# A helical minibinder against a phosphotyrosine protein phosphatase I domain

The surface covered by the binder consists of nonpolar strand residues, one side of a helix, and loops that mix polar, charged and hydrophobic groups. It belongs to a phosphotyrosine protein phosphatase I domain-containing protein from the Terrabacteria group. All structures and effects described here come from computation, and none from experiment.

Target sequence: MVYKVLFLCVHNAGRSQMASALFNVLVANKGLRFISDSAGTGPIDQIHPNVVSVMNEIGINISDSIPKIVTQSDYDSADKLITMGCDIDQDECPLHLRNDIDDWGIDDPKGLSIELTRNIRDQIHTKVDELINDILD

Starting binder, 72 residues: MTFEERFAQIERVKQLARHGKISADEAIRQLEEIIQEIKNAPTPSSPLLLFIAYMLLNDTKKIKREREAANQ

The predicted pose of the binder on its target:
């Protein structure tokens, strides 16, 4: 069957949206049988404008994507979960709840300049490349 | 308590804090209480509910610490 990754943040308006879009483009370009989705634990109404802009710079259109709440079906069906940043108290990060969760520790782009948002996009791109290579191993 | 009832509990805390009806400290206290209640009476949905609650707890603590740093 298809290997599925679920990217999670609180709002599903920046980091997890970028990660899922990059993952899906990169795996499709490589002809890999992997897919991903993203969701939030407390989603907001729309993707951050700077996030849409920096993804457009690299030819990826996410303007139609809508932040959404994580479902039990998505949580249960994912082969890998990635939290985008659990940067307060590691003891309260939910990494212990499954043996297939990793935290990427990536800064939230909310309220940051487009330059800083672009840097976050590039960090996510590197992490997605690493993740794809790890799944292949 | 059902998944829907627990999620509504967690969402209510988020909404109260968002609208200024409770402080960040009170939201943290309530989320910690909800987490403990879920741990004490586990169901098949408890892992997802804990995941949601912990993520919101972490986000609330981050916002509080950022506000305190800005006031330094």
């Amino acid at each position: 069957m298809v290997y599925k990754v679920l990217f999670l943040c609180v709002h599903n308006a920046g980091r997890s949206q970028m990660a899922s879009a990059l993952f899906n483009v990169l795996v499709a370009n490589k002809g890999l049988r992997f897919i991903s989705d993203s969701a939030g634990t407390g989603p907001i109404d729309q993707i951050h404008p700077n996030v849409v802009s920096v993804m457009n710079e690299i030819g990826i259109n996410i303007s139609d994507s809508i932040p959404k709440i994580v479902t039990q079906s998505d949580y249960d069906s994912a082969d890998k979960l990635i939290t985008m940043g659990c940067d307060i108290d590691q003891d309260e990060c939910p990494l212990h709840l499954r043996n297939d969760i990793d935290d990427w520790g990536i800064d939230d782009p909310k309220g940051l300049s487009i330059e800083l948002t672009r840097n976050i996009r590039d960090q996510i791109h590197t992490k997605v490349d690493e993740l794809i290579n790890d799944i292949l191993d | 308590m059902t998944f829907e009832e627990r999620f509504a509990q967690i969402e209510r805390v988020k909404q109260l804090a968002r609208h200024g009806k409770i402080s960040a400290d009170e939201a943290i206290r309530q989320l910690e209480e909800i987490i403990q209640e879920i741990k004490n009476a586990p169901t098949p949905s408890s892992p997802l509910l804990l995941f949601i609650a912990y993520m919101l707890l972490n986000d609330t603590k981050k916002i509080k610490r950022e506000r305190e740093a800005a006031n330094q």

Each variant is made from, and compared with, the current lead, which is initially the starting binder.

## Helices 2 and 3

The first variant changes L to F at both positions 48 and 56, in binder helix 3. L48 rests against target V70, Q72 and Y75, while L56 grazes target V10 and T41. The pair is predicted to be neutral and is not kept. F48 adds target T71 and F56 settles on target T41, but binder I52 loses target V70, so gains and losses may cancel.

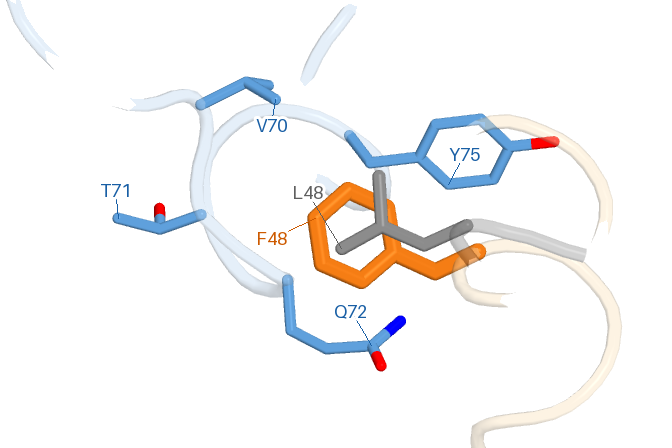
L to F at position 48 beside target V70, T71, Q72 and Y75, with the old side chain gray, the new one orange and target residues blue. Here and below, any dashes link polar atoms that lie close in one sampled model; a bond that most other predictions lack is treated as absent in the text.

In helix 2, E to I at position 32 replaces a carboxylate lying near the like-charged target E92. The variant scores about level with the current lead, which stays. I32 makes no steady target contact, and the repulsion it removes is probably minor.

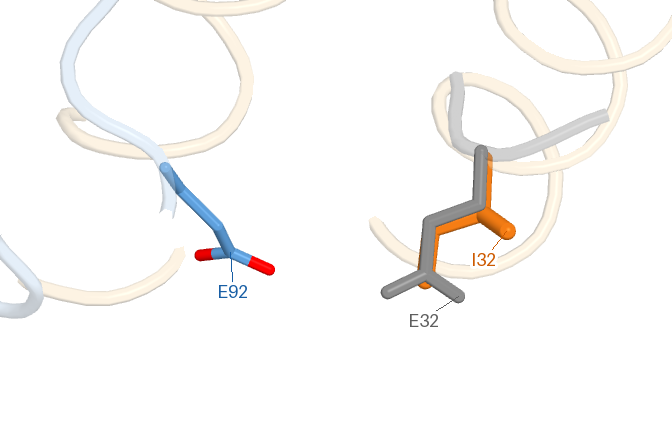
E to I at position 32, with target E92.

M to L at position 55 alters a helix 3 residue that lies against target C9, T41, T83 and P94. The modelled interaction gets weaker, and methionine is retained. Of those partners, L55 keeps only T41, suggesting that a shorter, branched side chain cannot reach across this patch.

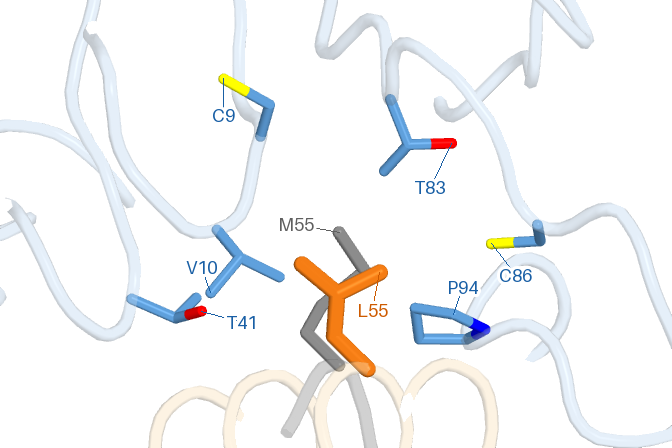
M to L at position 55, with target C9, T41, T83 and P94.

## The target loops facing helices 1 and 3

K to Y at position 14, in helix 1, replaces a lysine that hydrogen-bonds to the backbone of target G42. The change is predicted to be strongly beneficial, and this variant becomes the current lead. Y14 hydrogen-bonds to target H11 instead, and its rigid ring may present a polar group at less entropic cost than lysine does. Binder L56 also gains packing on target T41, and binder K62 forms a salt bridge with target D108, although that bridge also appears in the neutral position 32 variant.

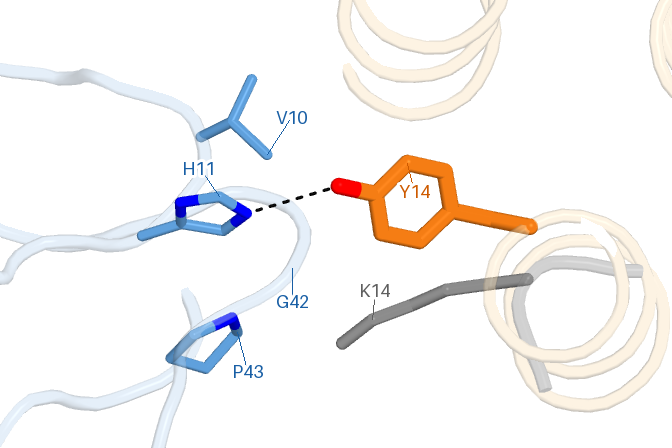
K to Y at position 14, with target V10, H11, G42 and P43.

The next variant combines I to V at position 52 with D to N at position 59. I52 contacts target T41 and V70, and D59 contacts target V10. The modelled interaction is essentially unchanged, so neither is adopted. V52 gives up target V70 while N59 stays on target V10, suggesting some tolerance for a smaller residue at 52 and an uncharged one at 59.

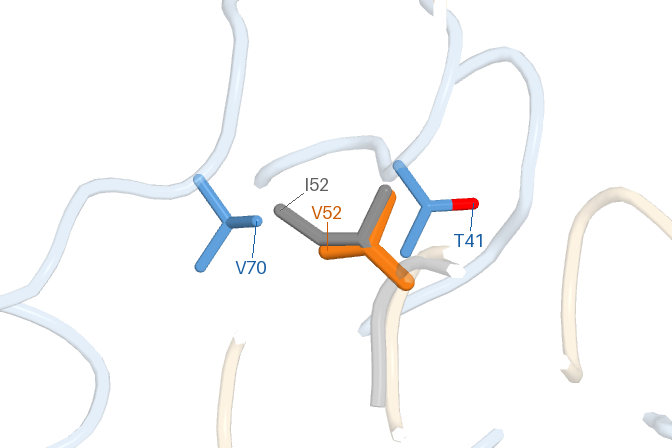
I to V at position 52, with target T41 and V70.

E to A at position 11 trims a helix 1 side chain that only brushes target T41 and G42. The predicted effect is neutral, and the current lead stands. A11 has no persistent contact, so the glutamate probably contributes little.

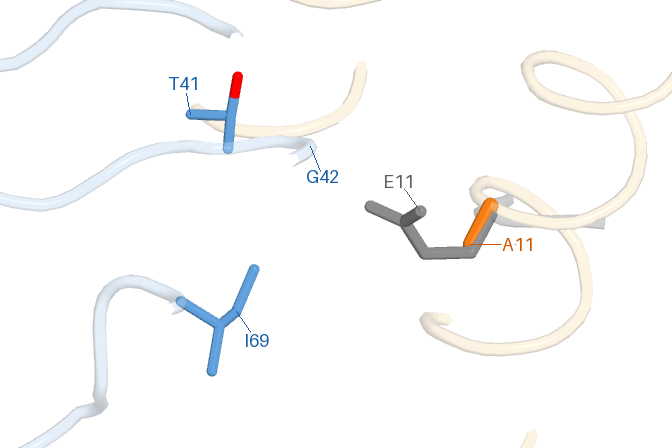
E to A at position 11, with target T41, G42 and I69.

## The nonpolar patch on the target strands

E to L at position 11 is paired with F to I at position 51. Whereas E11 is marginal, F51 spreads over target L8, T41, Y75, T83, P94, L97 and I101. This variant scores above the current lead and replaces it. L11 lightly touches target T41, G42 and I69, and I51 keeps only target Y75 and P94. Binder F7 gains target T41 and V70, while binder M55 trades target T83 and P94 for L8. A smaller residue at 51 may let the helices seat differently, but neither change can be credited alone.

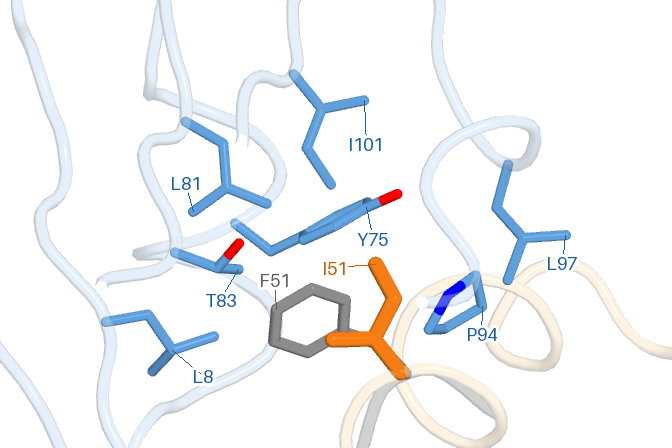
F to I at position 51, with target L8, Y75, T83, P94 and L97.

I to T at position 52 comes with M to F at position 55. I52 sits on target T41 and V70, and M55 now on target L8, C9, V10 and T41. The combination is inferior by the score and is dropped. T52 loses target V70, and F55 exchanges target L8 and C9 for T83, C86 and P94. The neutral V52 variant also loses target V70, so threonine's polarity or the ring's bulk is a likelier cause.

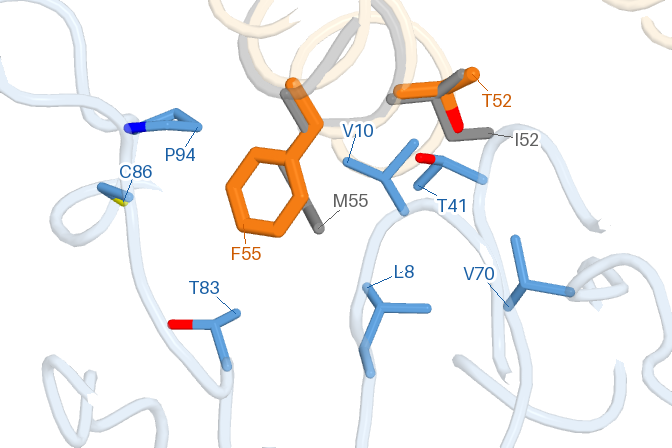
M to F at position 55 and I to T at position 52, with target V10, T41, V70, T83 and C86.

M to W at position 55 alone replaces the same methionine on target L8, C9, V10 and T41. The modelled interaction gets much weaker, and M55 stays. W55 keeps all those partners and adds target T83 and C86, while binder L56 loses target V10. A broader footprint need not mean a better fit, and the rigid indole plausibly crowds a site to which methionine can adapt.

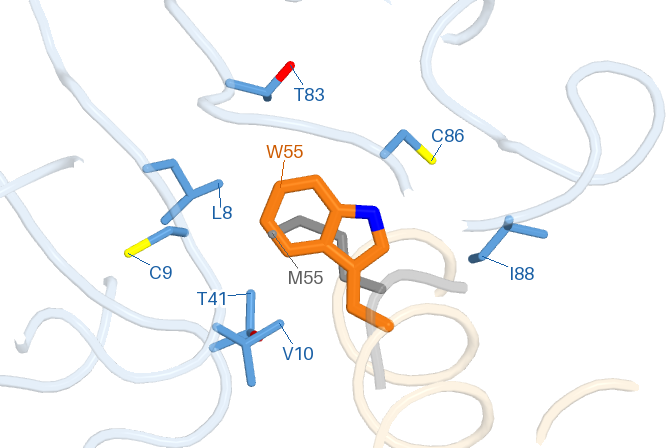
M to W at position 55, with target L8, C9, V10, T41, T83 and C86.

## Helix 1 and the charged rim

F to Q at position 7 is combined with R to K at position 18. F7 lies against target T41, I69 and V70, and R18 is near the like-charged target K110. The pair is predicted to be beneficial, and both changes are carried forward. Q7 keeps target I69 and hydrogen-bonds to the backbone of target V70, binder F3 gains target T71, and K18 remains near target K110. An amide satisfying a loop backbone group is a plausible explanation, though its effect is not isolated.

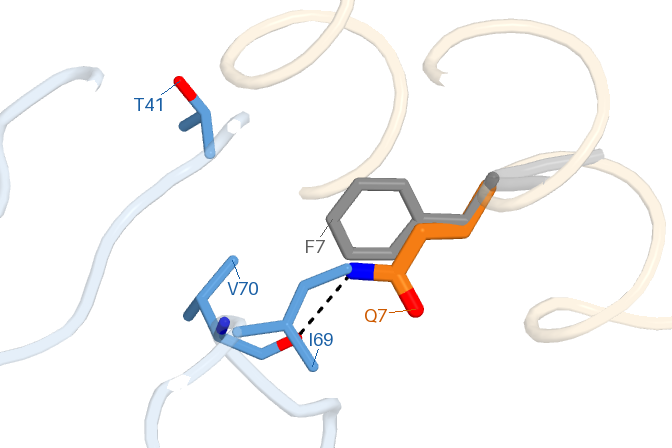
F to Q at position 7, with target T41, I69 and V70.

F to I at position 3 accompanies L to M at position 11. F3 covers target T71 and Q72, while L11 skims target T41, G42 and I69. The variant scores below the current lead and is set aside. M11 packs against target G42, P43 and I69, but I3 scarcely reaches target Q72, whose hydrogen bond passes from binder S45 to S46. Losing the ring's packing may outweigh what methionine adds.

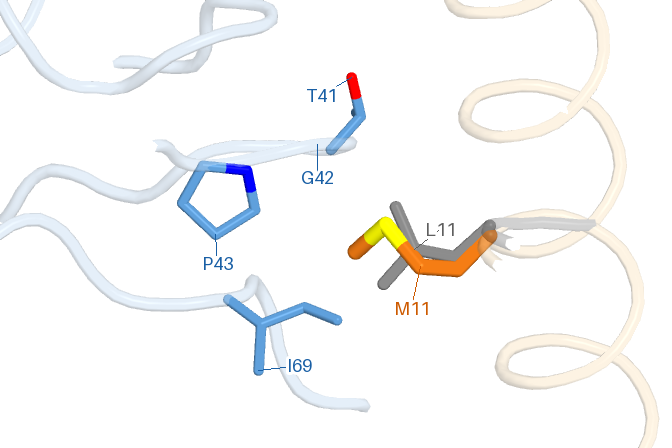
L to M at position 11, with target T41, G42, P43 and I69.

R to K at position 65, late in helix 3, replaces an arginine that packs against target D89 and forms a salt bridge with it. The score is about the same, and arginine stays. K65 holds no steady contact, which suggests that this bridge is dispensable, at least while the positive charge remains.

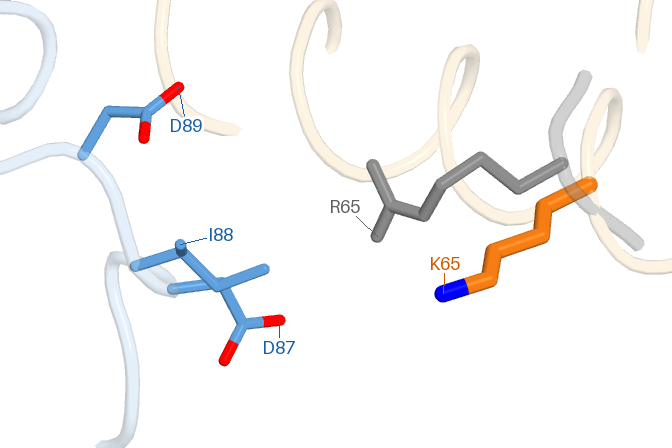
R to K at position 65, with target D87, I88 and D89.

K to Q at position 18 removes the positive charge beside target K110. The change is predicted to be neutral and is not retained. Q18 grazes target H11 and I44. The relieved repulsion may be small, or offset as binder D59 comes near the like-charged target D108.

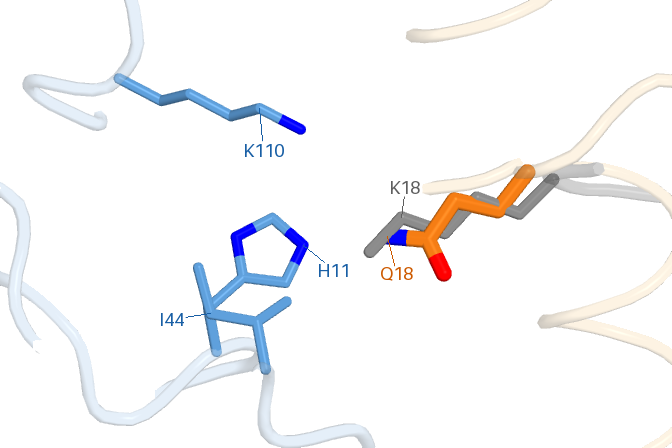
K to Q at position 18, with target H11, I44 and K110.

## The helix 3 face and its flanks

L to F at position 48 now appears with I to E at position 51. L48 contacts target V70, Q72 and Y75, and in the current lead I51 contacts target Y75, P94 and L97. Together the changes are predicted to be deleterious, and neither is kept. F48 again adds target T71, whereas E51 holds only target P94. Since F48 also occurs in a neutral variant, a carboxylate on a nonpolar patch is the likelier cause.

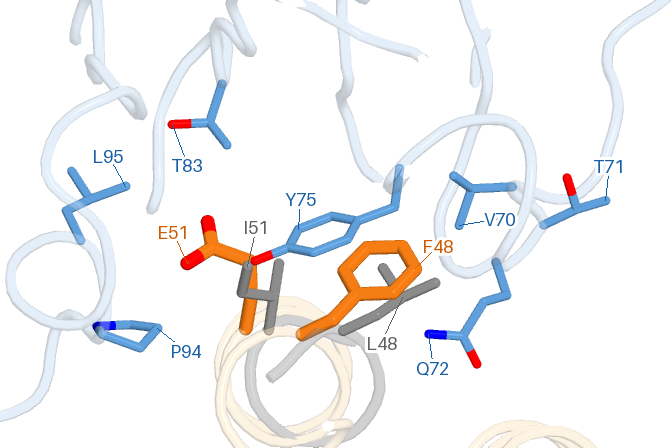
L to F at position 48 and I to E at position 51, with target V70, Q72, Y75 and P94.

F to Y at position 3 and R to L at position 65 alter opposite ends of the interface, where F3 meets target T71 and Q72 and R65 pairs with target D89. The modelled interaction weakens, leaving the current lead in place. Y3 keeps only target Q72, L65 has no stable partner, and binder Q7 loses target I69. The added hydroxyl may shift helix 1, or leucine may suit the acidic loop poorly.

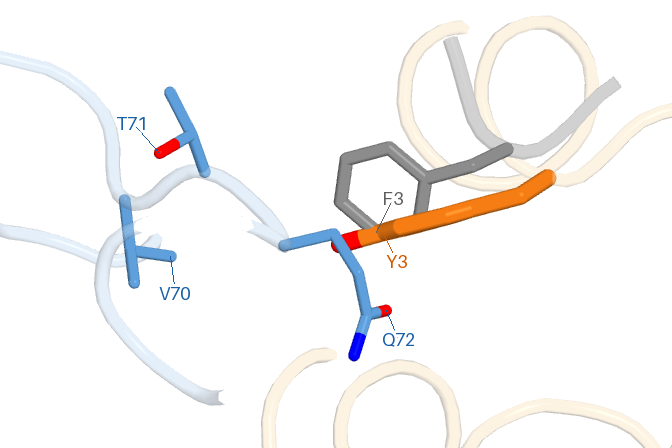
F to Y at position 3, with target V70, T71 and Q72.

I to W at position 51 is joined by L to S at position 56. I51 rests on target Y75, P94 and L97, and L56 on target T41. This variant scores far below the current lead and is discarded. W51 leaves target Y75 and L97 for L8, T41, T83 and L95 while keeping P94. S56 hardly meets target T41, and binder F3 loses target T71. The indole may displace the binder, with lost leucine packing possibly adding to the cost.

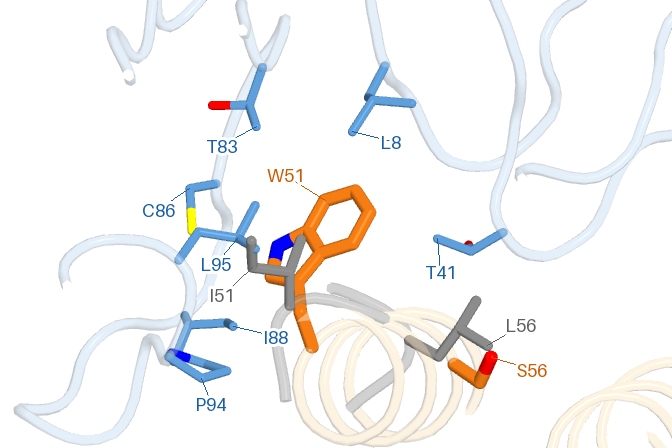
I to W at position 51 and L to S at position 56, with target L8, T41, T83, P94 and L95.

S to V at position 45 is made together with D to P at position 59. S45 hydrogen-bonds to target Q72, and D59 lies on target V10. By the score the result is inferior, and it is not adopted. V45 makes no lasting contact, binder S46 takes over the hydrogen bond, and P59 only brushes target V10. Binder F3, L48 and M55 also lose packing, consistent with proline distorting helix 3, although the lost hydroxyl may contribute.

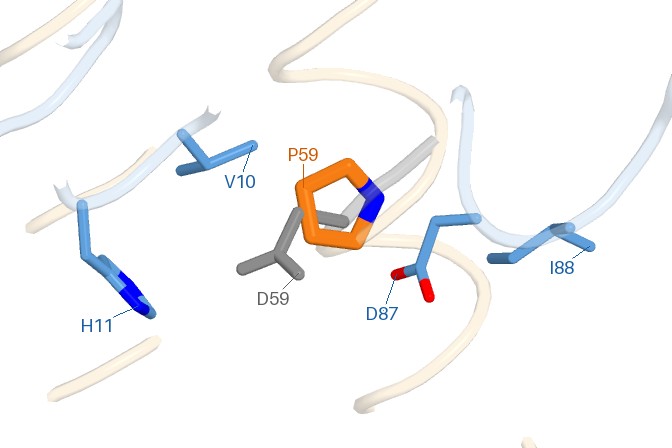
D to P at position 59, with target V10, H11, D87 and I88.

L to A at position 56 and R to I at position 65 replace residues touching target T41 and D89, respectively. The predicted effect is deleterious, so the current lead is unchanged. A56 has no steady contact, I65 rests on target I88, and the salt bridge from binder K62 to target D108 disappears. Reduced packing at 56 and poorer charge complementarity could each be responsible.

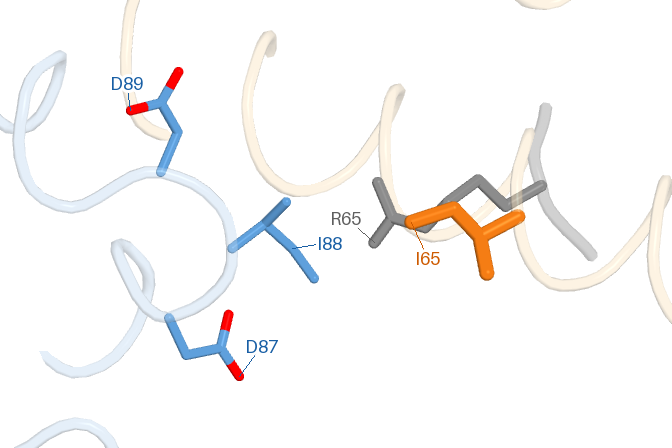
R to I at position 65, with target D87, I88 and D89.

## The interface as a whole

The best design scores far above the start and has a confidently predicted interface. It carries F to Q at position 7, E to L at position 11, K to Y at position 14, R to K at position 18 and F to I at position 51.

Final binder: MTFEERQAQILRVYQLAKHGKISADEAIRQLEEIIQEIKNAPTPSSPLLLIIAYMLLNDTKKIKREREAANQ

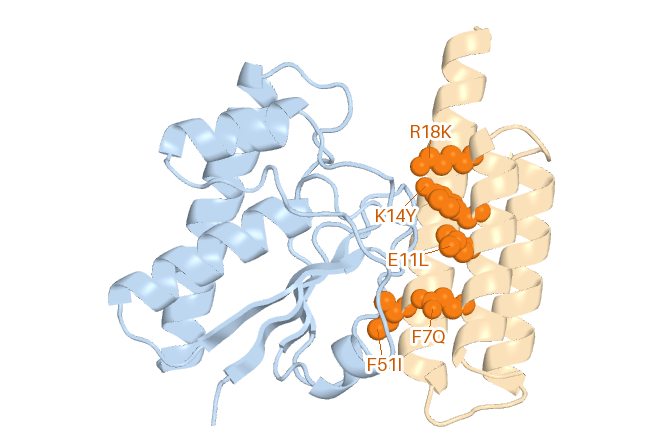
The final complex, with the target pale blue, the binder pale orange and side chains that differ from the start as orange spheres.

The predictions favor a helix 3 face of medium-sized nonpolar side chains. Flexible M55 lies on target L8, C9, V10 and T41, and I51 on target Y75, P94 and L97, supported by binder L48, I52 and L56. On helix 1 they favor tyrosine at 14, hydrogen-bonded to target H11, which is the clearest single gain. The evidence for binder Q7 on the target V70 backbone, F3 on target T71 and Q72, and S45 on target Q72 comes only from paired changes. Basic residues at binder positions 62 and 65 appear to suit the acidic loops, whereas removing like charges at 18 or 32 brings no predicted benefit.

The predictions argue against leucine and especially tryptophan at position 55. Less certainly, because the changes come in pairs, they disfavor phenylalanine at 55, glutamate or tryptophan at 51, small residues at 56, proline at 59 and aliphatic residues at 65.